# Substitutions in a minibinder against a Mut7-C RNAse domain-containing protein

The target is a Mut7-C RNAse domain-containing protein.

Target sequence: MRFVADVMLGKLARWLRLLGYDTIYNPKLSTKELVKIANEEERVFLTRSKRVAEEFGAKNFYIIKAEKFKEQLNEVIKNLHLDTETNLFSRCSICNTEIVEVEKSSIINLIPEETAKSFEEFYQCPKCGKIYWNGSHTTRIVKILNEIKNG

Starting binder sequence: NAEEFMKELQKVLDEALEEAKKKGESDPYLVPLEFGGNHYAVLIFVQKEDDGSFSYKWRAFLETKEEVERLYKSFNDN

The predicted pose of the binder on its target:
Amino acid sequence: MRFVADVMLGKLARWLRLLGYDTIYNPKLSTKELVKIANEEERVFLTRSKRVAEEFGAKNFYIIKAEKFKEQLNEVIKNLHLDTETNLFSRCSICNTEIVEVEKSSIINLIPEETAKSFEEFYQCPKCGKIYWNGSHTTRIVKILNEIKNG
Amino acid sequence: NAEEFMKELQKVLDEALEEAKKKGESDPYLVPLEFGGNHYAVLIFVQKEDDGSFSYKWRAFLETKEEVERLYKSFNDN
């Protein structure tokens, strides 16, 4: 699923990108231009205004009801059934570009020594050059089950 | 040293996990971390699993102090 976010949804767009979803966000474009892109590229247009979506003829749209960003993100994840695991952190939130795995040796002079010693997996945005690392092997799972006092 | 760095990072991750557990829902975080004169942004997604447990994944990157502060505001405010 790919998105175009209306201008009031910039934080939502960044986090959708961090979840790995290709999300167009450009506050310098008019709403008419954004809807045109969404229709031409078969993207879901995200907006808070049903009137705006209908006025400009959005073919596929979702109306965001929540006002706060974190609630908006949870709303979209739940209601659009978004996968939050498979492609997590696969996109640059700024450039909307897929990041590329790079060899540590190729970027060793661009990162602090403690980072180089602590981590083995590195990624780079091909557009802005920013270097990322993550601890996919350091994911911590904490179960909060009912305390098993009754079996 | 690298051991102290990992301890500071783990503290940040644990704090985000506890905060999401208090809310009882999946929650994203951007947290600044300073170590050895370097500034880092740590992106954390804490996910509530179907069985009621919580897990997290994270990503970090090096940044300037000013940009980390700007990103912190951008990711945590509307």

All structures and effects described here are computed predictions, not measurements, and real binding may differ.

## W58H and R70T

W58H with R70T is expected to reduce affinity sharply relative to the parent sequence, meaning the best design so far. W58, on binder strand 3, lies against target F119, W133, N134 and G135, while R70 on helix 2 makes no lasting contact. The variant cannot be placed reliably, perhaps because a small, polar histidine suits this patch poorly.

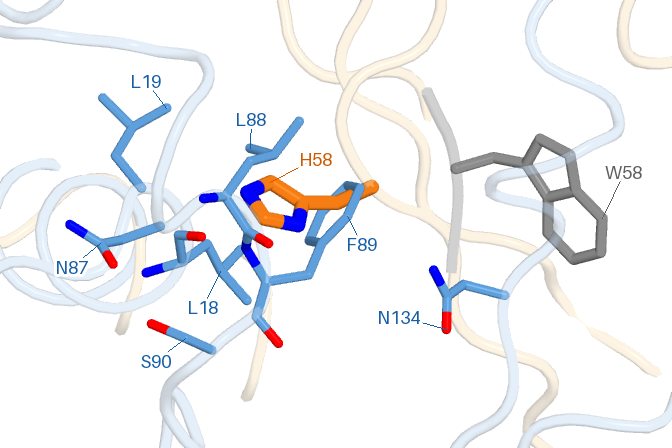
W58H overlaid on the parent pose near target F89 and N134, with the old side chain gray, the new one orange and target residues blue. These views use one predicted model apiece and draw its polar contacts as dashes; only those that persist from model to model count as bonds in the text.

## K21R, I44V, D51L and S53P

Together, K21R, I44V, D51L and S53P are expected to reduce affinity greatly. Binder K21 and S53 rest against target I144 and K143, respectively, while I44 and D51 only graze the target. No dependable complex emerges, possibly because proline distorts the start of strand 3.

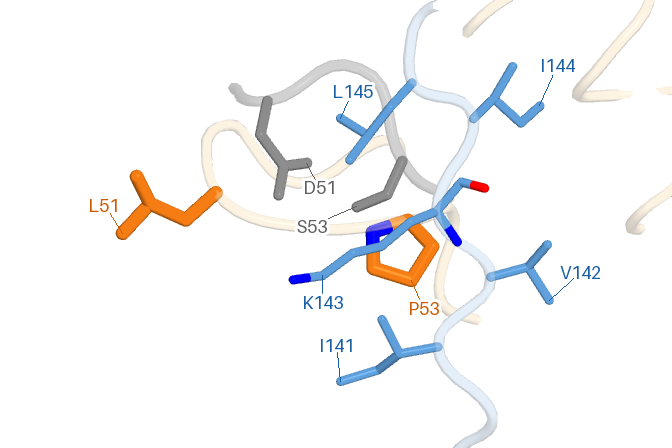
S53P and D51L overlaid on the parent pose near target K143 and I144.

## F35Y and W58F

F35Y plus W58F is expected to enhance affinity, and this variant becomes the parent sequence. On strand 1, Y35 still meets target E114. F58 gives up target W133 but keeps F119, N134 and G135, and forms a backbone hydrogen bond with G135. Binder Y56 gains a similar bond to target H137. The smaller ring may let strand 3 pair more closely with the target, although neither substitution is tested alone.

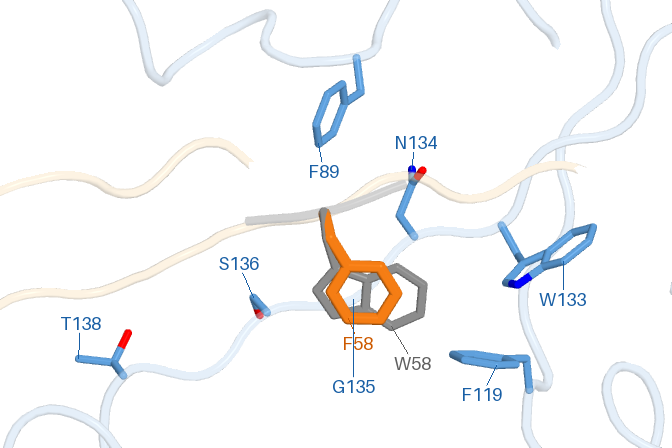
W58F with target F119, W133, N134 and G135.

## A2S and L71F

The variant carrying A2S and L71F is expected to reduce affinity severely. A2 on helix 1 contacts target K117, and L71 on helix 2 brushes target R14. These modest contacts do not explain why the binder's placement becomes uncertain.

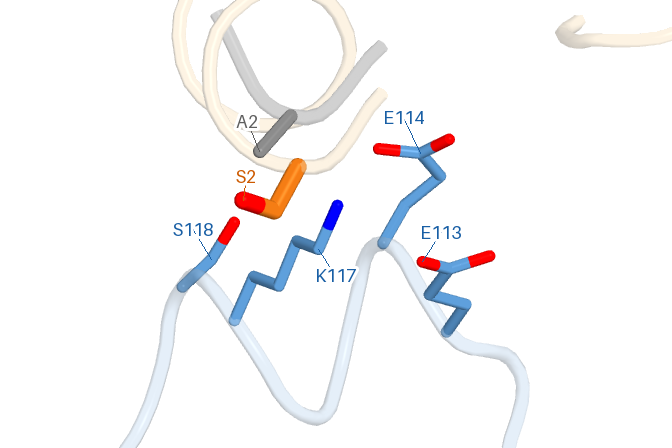
A2S overlaid on the parent pose near target K117.

## L43I, Q47K, K57H and F58E

Combining L43I, Q47K, K57H and F58E is expected to reduce affinity. Binder I43 and H57 reach target F89, and K47 trades a hydrogen bond to target T84 for a salt bridge with E85. E58, however, bonds to target T138 and leaves F119 and G135, and the backbone bond to H137 disappears. Lost aromatic packing and strand pairing probably outweigh the gains.

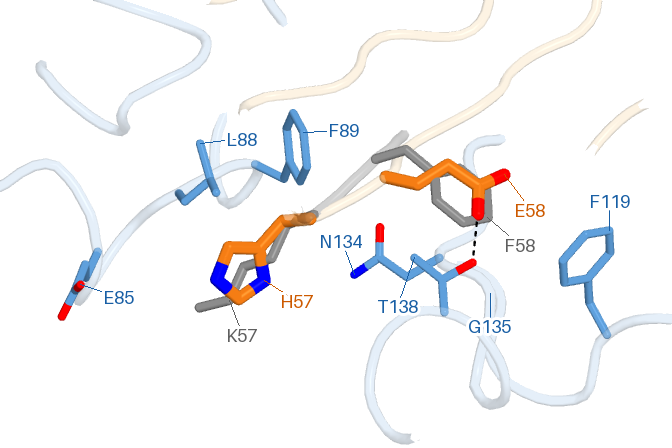
F58E and K57H with target F89, F119 and T138.

## L9Y and L62K

L9Y and L62K are expected to reduce affinity substantially. L9 on helix 1 sits against target F119, and L62 on strand 3 against target P112. Added bulk or charge may disrupt these nonpolar contacts, but the predicted complex is too uncertain to tell.

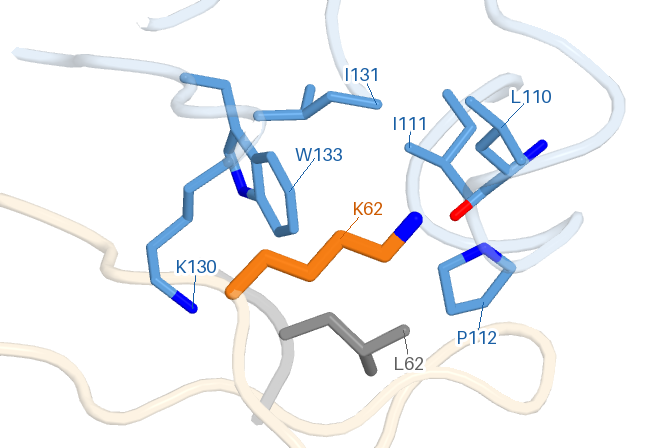
L62K overlaid on the parent pose near target P112.

## F58Q and F75W

Introducing F58Q and F75W is expected to reduce affinity. Q58 keeps the backbone bond to target G135 but loses F119 and N134, and binder Y56 separates from target H137. On helix 2, W75 retains target W15 but not F69 or K70. As with glutamate, a polar side chain at 58 appears a poor replacement for the ring, though F75W may contribute.

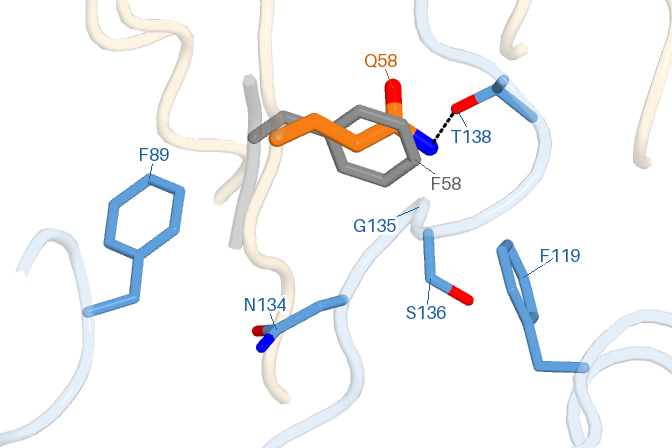
F58Q with target F119, N134 and G135.

## Y56F and L62P

Y56F paired with L62P is expected to reduce affinity steeply. Both lie on strand 3, where Y56 pairs with target H137 and L62 covers target P112. The variant has no trustworthy placement. Proline is the likelier cause, since it restricts the backbone and lacks the amide hydrogen used in sheets.

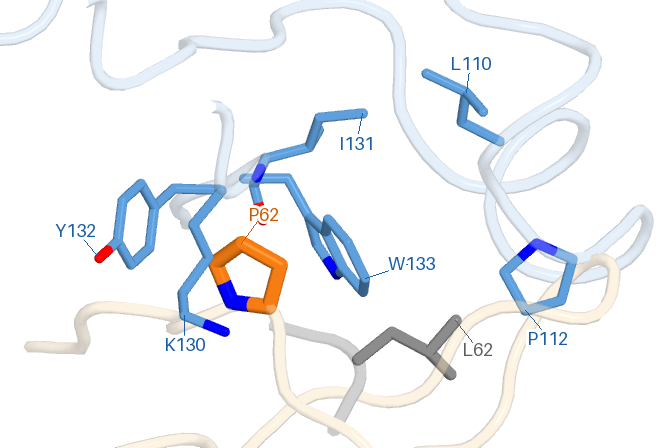
L62P overlaid on the parent pose near target P112 and W133.

## F54Q and L71Y

With F54Q and L71Y, affinity is expected to be greatly reduced. Binder F54 and L71 only skim target T138 and R14, respectively, so the contacts do not explain the unreliable complex. These hydrophobic residues may instead support the binder's fold.

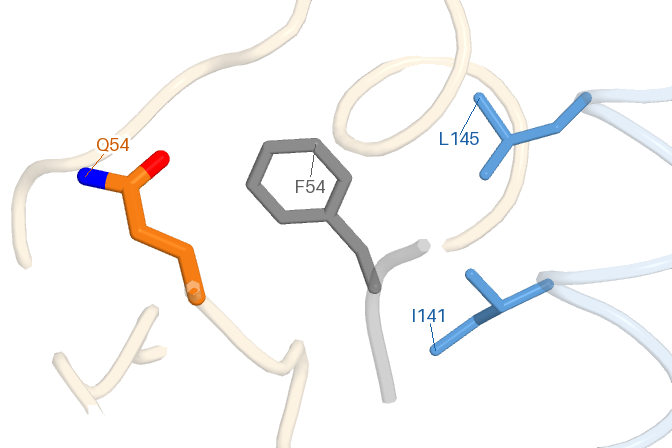
F54Q overlaid on the parent pose near target I141 and L145.

## A2R and S74T

A2R with S74T is expected to reduce affinity. On helix 1, R2 keeps target K117 and adds S118, while T74 on helix 2 keeps its backbone bond to target K11 and adds packing there. The extra contacts do not account for the decline, though repulsion between R2 and K117 is possible.

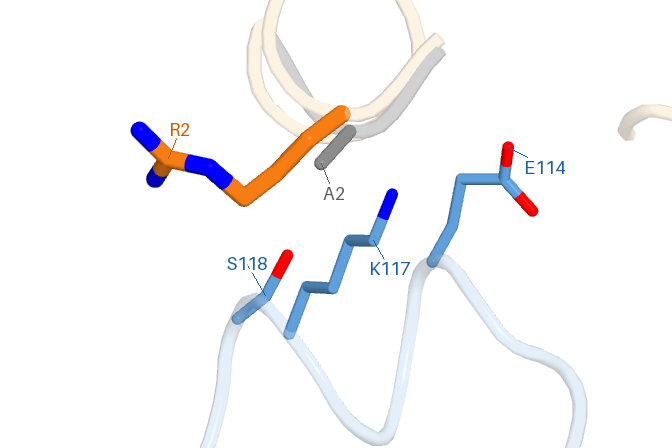
A2R with target K117 and S118.

## F61Y and R70E

Together, F61Y and R70E are expected to enhance affinity, and both enter the parent sequence. Y61 on strand 3 lies against target K130 and Y132, as phenylalanine does, and E70 on helix 2 has no persistent target partner. Hydrogen bonds to target T84 and N134 are lost elsewhere, so the contacts leave the gain unexplained.

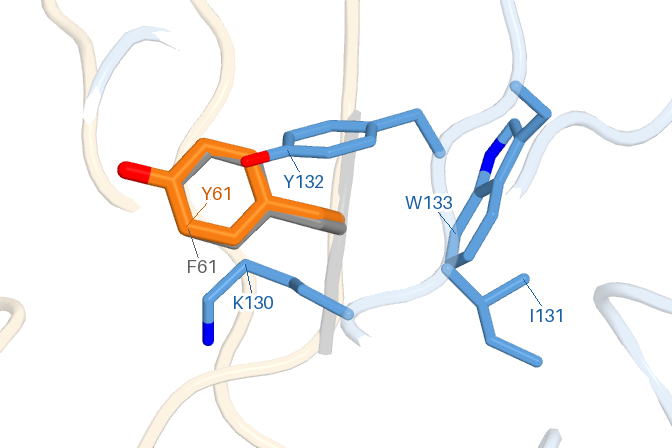
F61Y with target K130 and Y132.

## Y35L, Y40N, S55M and F75L

The set Y35L, Y40N, S55M and F75L is expected to reduce affinity sharply. Binder S55 has no stable contact, but Y35 meets target E114, Y40 covers target P112 and W133 and bonds to E114, and F75 meets target W15, F69 and K70. Removing these rings together may be why no dependable complex is predicted.

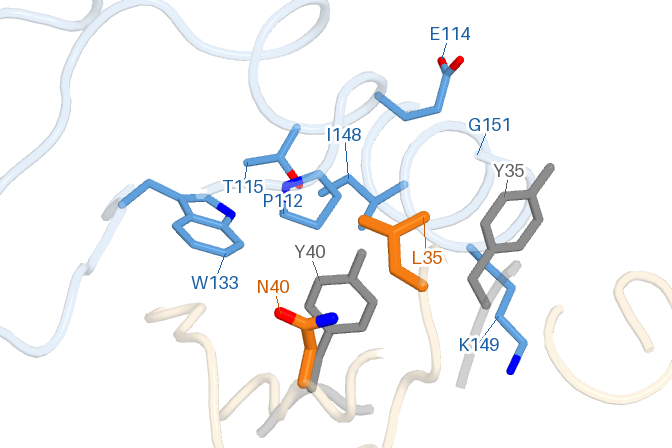
Y35L and Y40N with target P112, E114 and W133.

## Y40T, I44P, F54Y and F58Y

Y40T, I44P, F54Y and F58Y are expected to reduce affinity severely, leaving the binder's placement unresolved. Binder I44 and F54 lack lasting target contacts, but proline could disrupt strand 2. Threonine also removes the ring facing target P112 and W133, and Y58 adds a hydroxyl to the ring beside target F119. These effects cannot be separated.

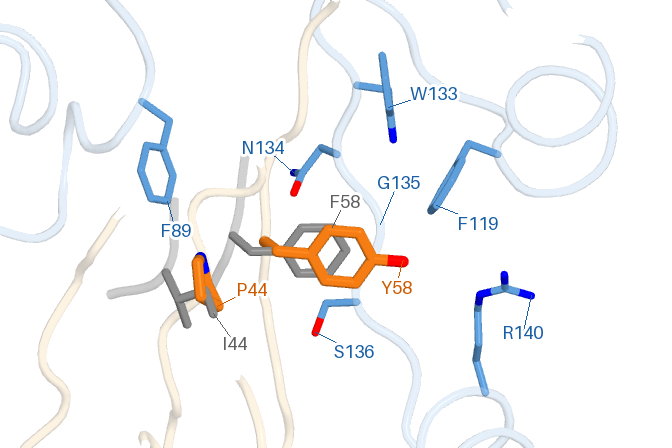
F58Y and I44P with target F119, W133 and G135.

## L9I, F45L, Y56E and L71V

Affinity is expected to be much reduced by L9I, F45L, Y56E and L71V. In the parent sequence, L9 contacts target F119 and Y56 lies along target S136 and H137, while F45 and L71 make little contact. Exchanging the Y56 ring for a charge may loosen strand pairing, but no reliable complex is available to check.

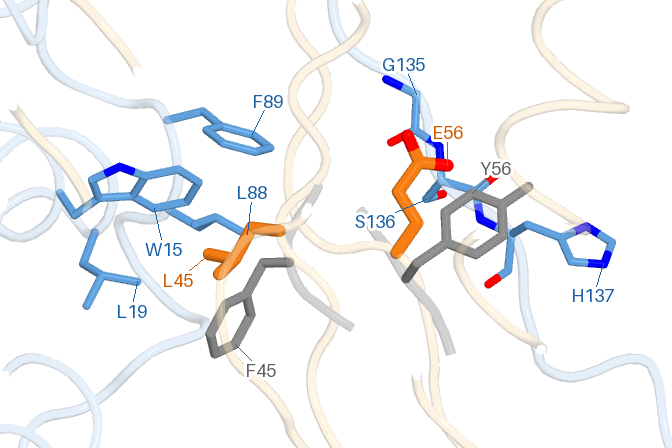
F45L and Y56E overlaid on the parent pose near target L88, S136 and H137.

## M6Y, Y56F, K57A and R59Q

Combining M6Y, Y56F, K57A and R59Q is expected to reduce affinity. Y6 on helix 1 loses target F119 and only grazes S118. On strand 3, F56 preserves pairing with target H137, and A57 exchanges target L88 and S136 for F89. Q59 leaves target L18 and R91 but bonds to N134. Lost packing at binder positions 6 and 57 is a plausible cause.

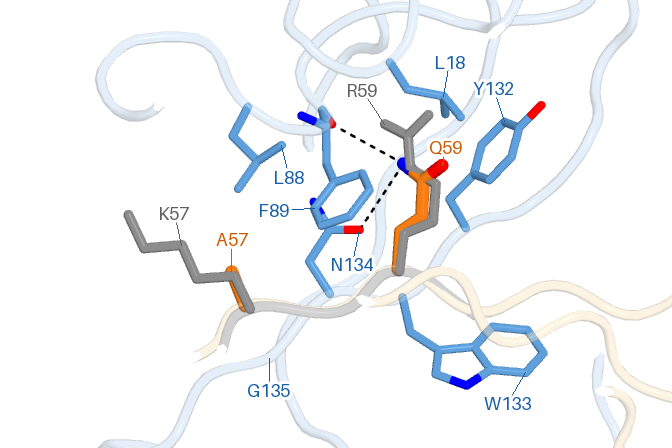
R59Q and K57A with target L88, F89 and N134.

## F5M, D14S, Y29Q and Y61I

F5M, D14S, Y29Q and Y61I are expected to reduce affinity substantially. Binder Y29 is peripheral, but F5 meets target E114, D14 forms a salt bridge with target R140, and Y61 rests on target K130 and Y132. Losing these rings and the charge may explain the variant's uncertain placement.

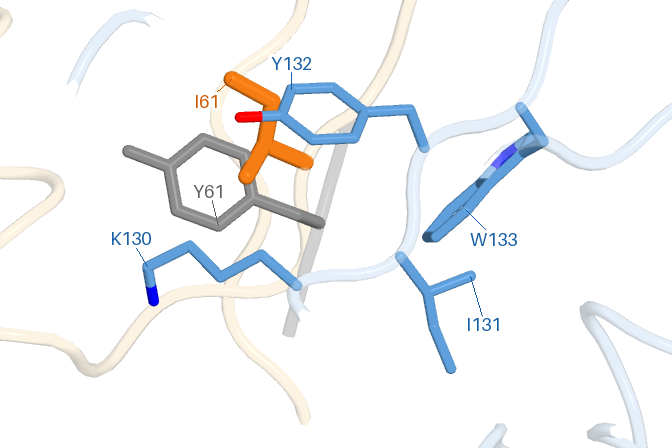
Y61I overlaid on the parent pose near target K130 and Y132.

## M6L, P28E, R59Q and A60M

M6L, P28E, R59Q and A60M are expected to enhance affinity and are all retained. On strand 3, M60 keeps its backbone pairing with target W133 and now reaches F119, while Q59 bonds to target N134. L6 shifts from target F119 to I141 and L145, and E28 on strand 1 preserves the proline's contacts. Binder D14 gains a salt bridge with target K149. Fuller hydrophobic packing may drive the gain, but no substitution is isolated, and R59Q also appears in a poorer variant.

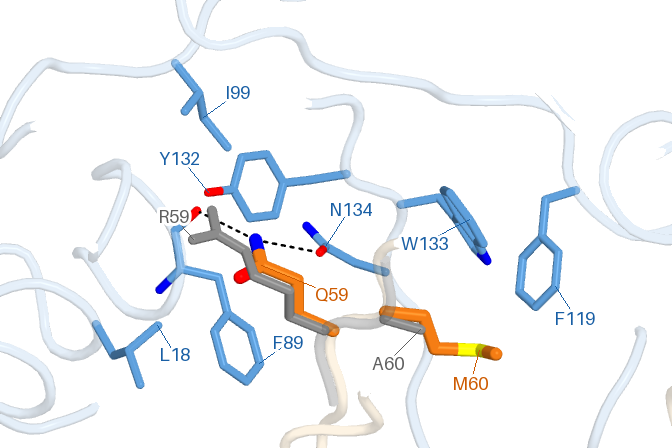
R59Q and A60M with target F119, W133 and N134.

## Design principles for this target

The best design carries M6L, P28E, F35Y, W58F, R59Q, A60M, F61Y and R70E, which together are expected to enhance affinity greatly over the start.

Final binder sequence: NAEEFLKELQKVLDEALEEAKKKGESDEYLVPLEYGGNHYAVLIFVQKEDDGSFSYKFQMYLETKEEVEELYKSFNDN

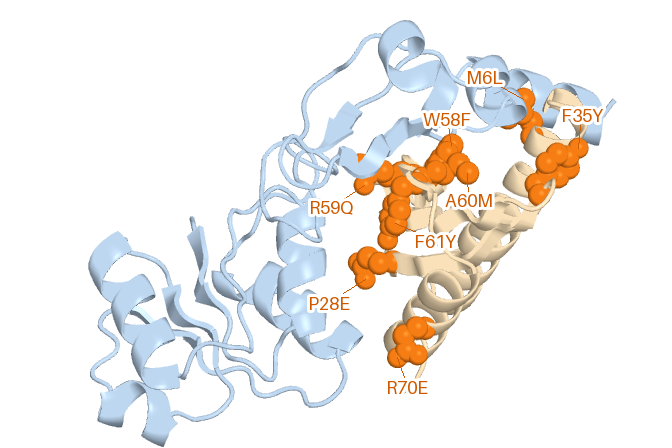
The final complex, with the target pale blue, the binder pale orange and substituted side chains as orange spheres.

The predictions favor a binder whose strand 3 pairs through positions 56, 58 and 60 with the backbone of target H137, G135 and W133. The preferred side chains are an aromatic ring at 56, phenylalanine at 58 and methionine at 60, the latter two joining binder L9 around target F119. Position 59 supplies a hydrogen-bond donor to the backbone of target F89.

Around this strand, the favored designs keep aromatic residues at binder 35, 40, 61 and 75, hydrophobic residues at 6, 43 and 62, and an acid at 14 facing a basic target residue. The predictions disfavor new prolines in strands, polar residues at 58, removal of interface rings and replacement of binder L71, despite its minimal target contact. Because every variant combines substitutions, these preferences remain inferences.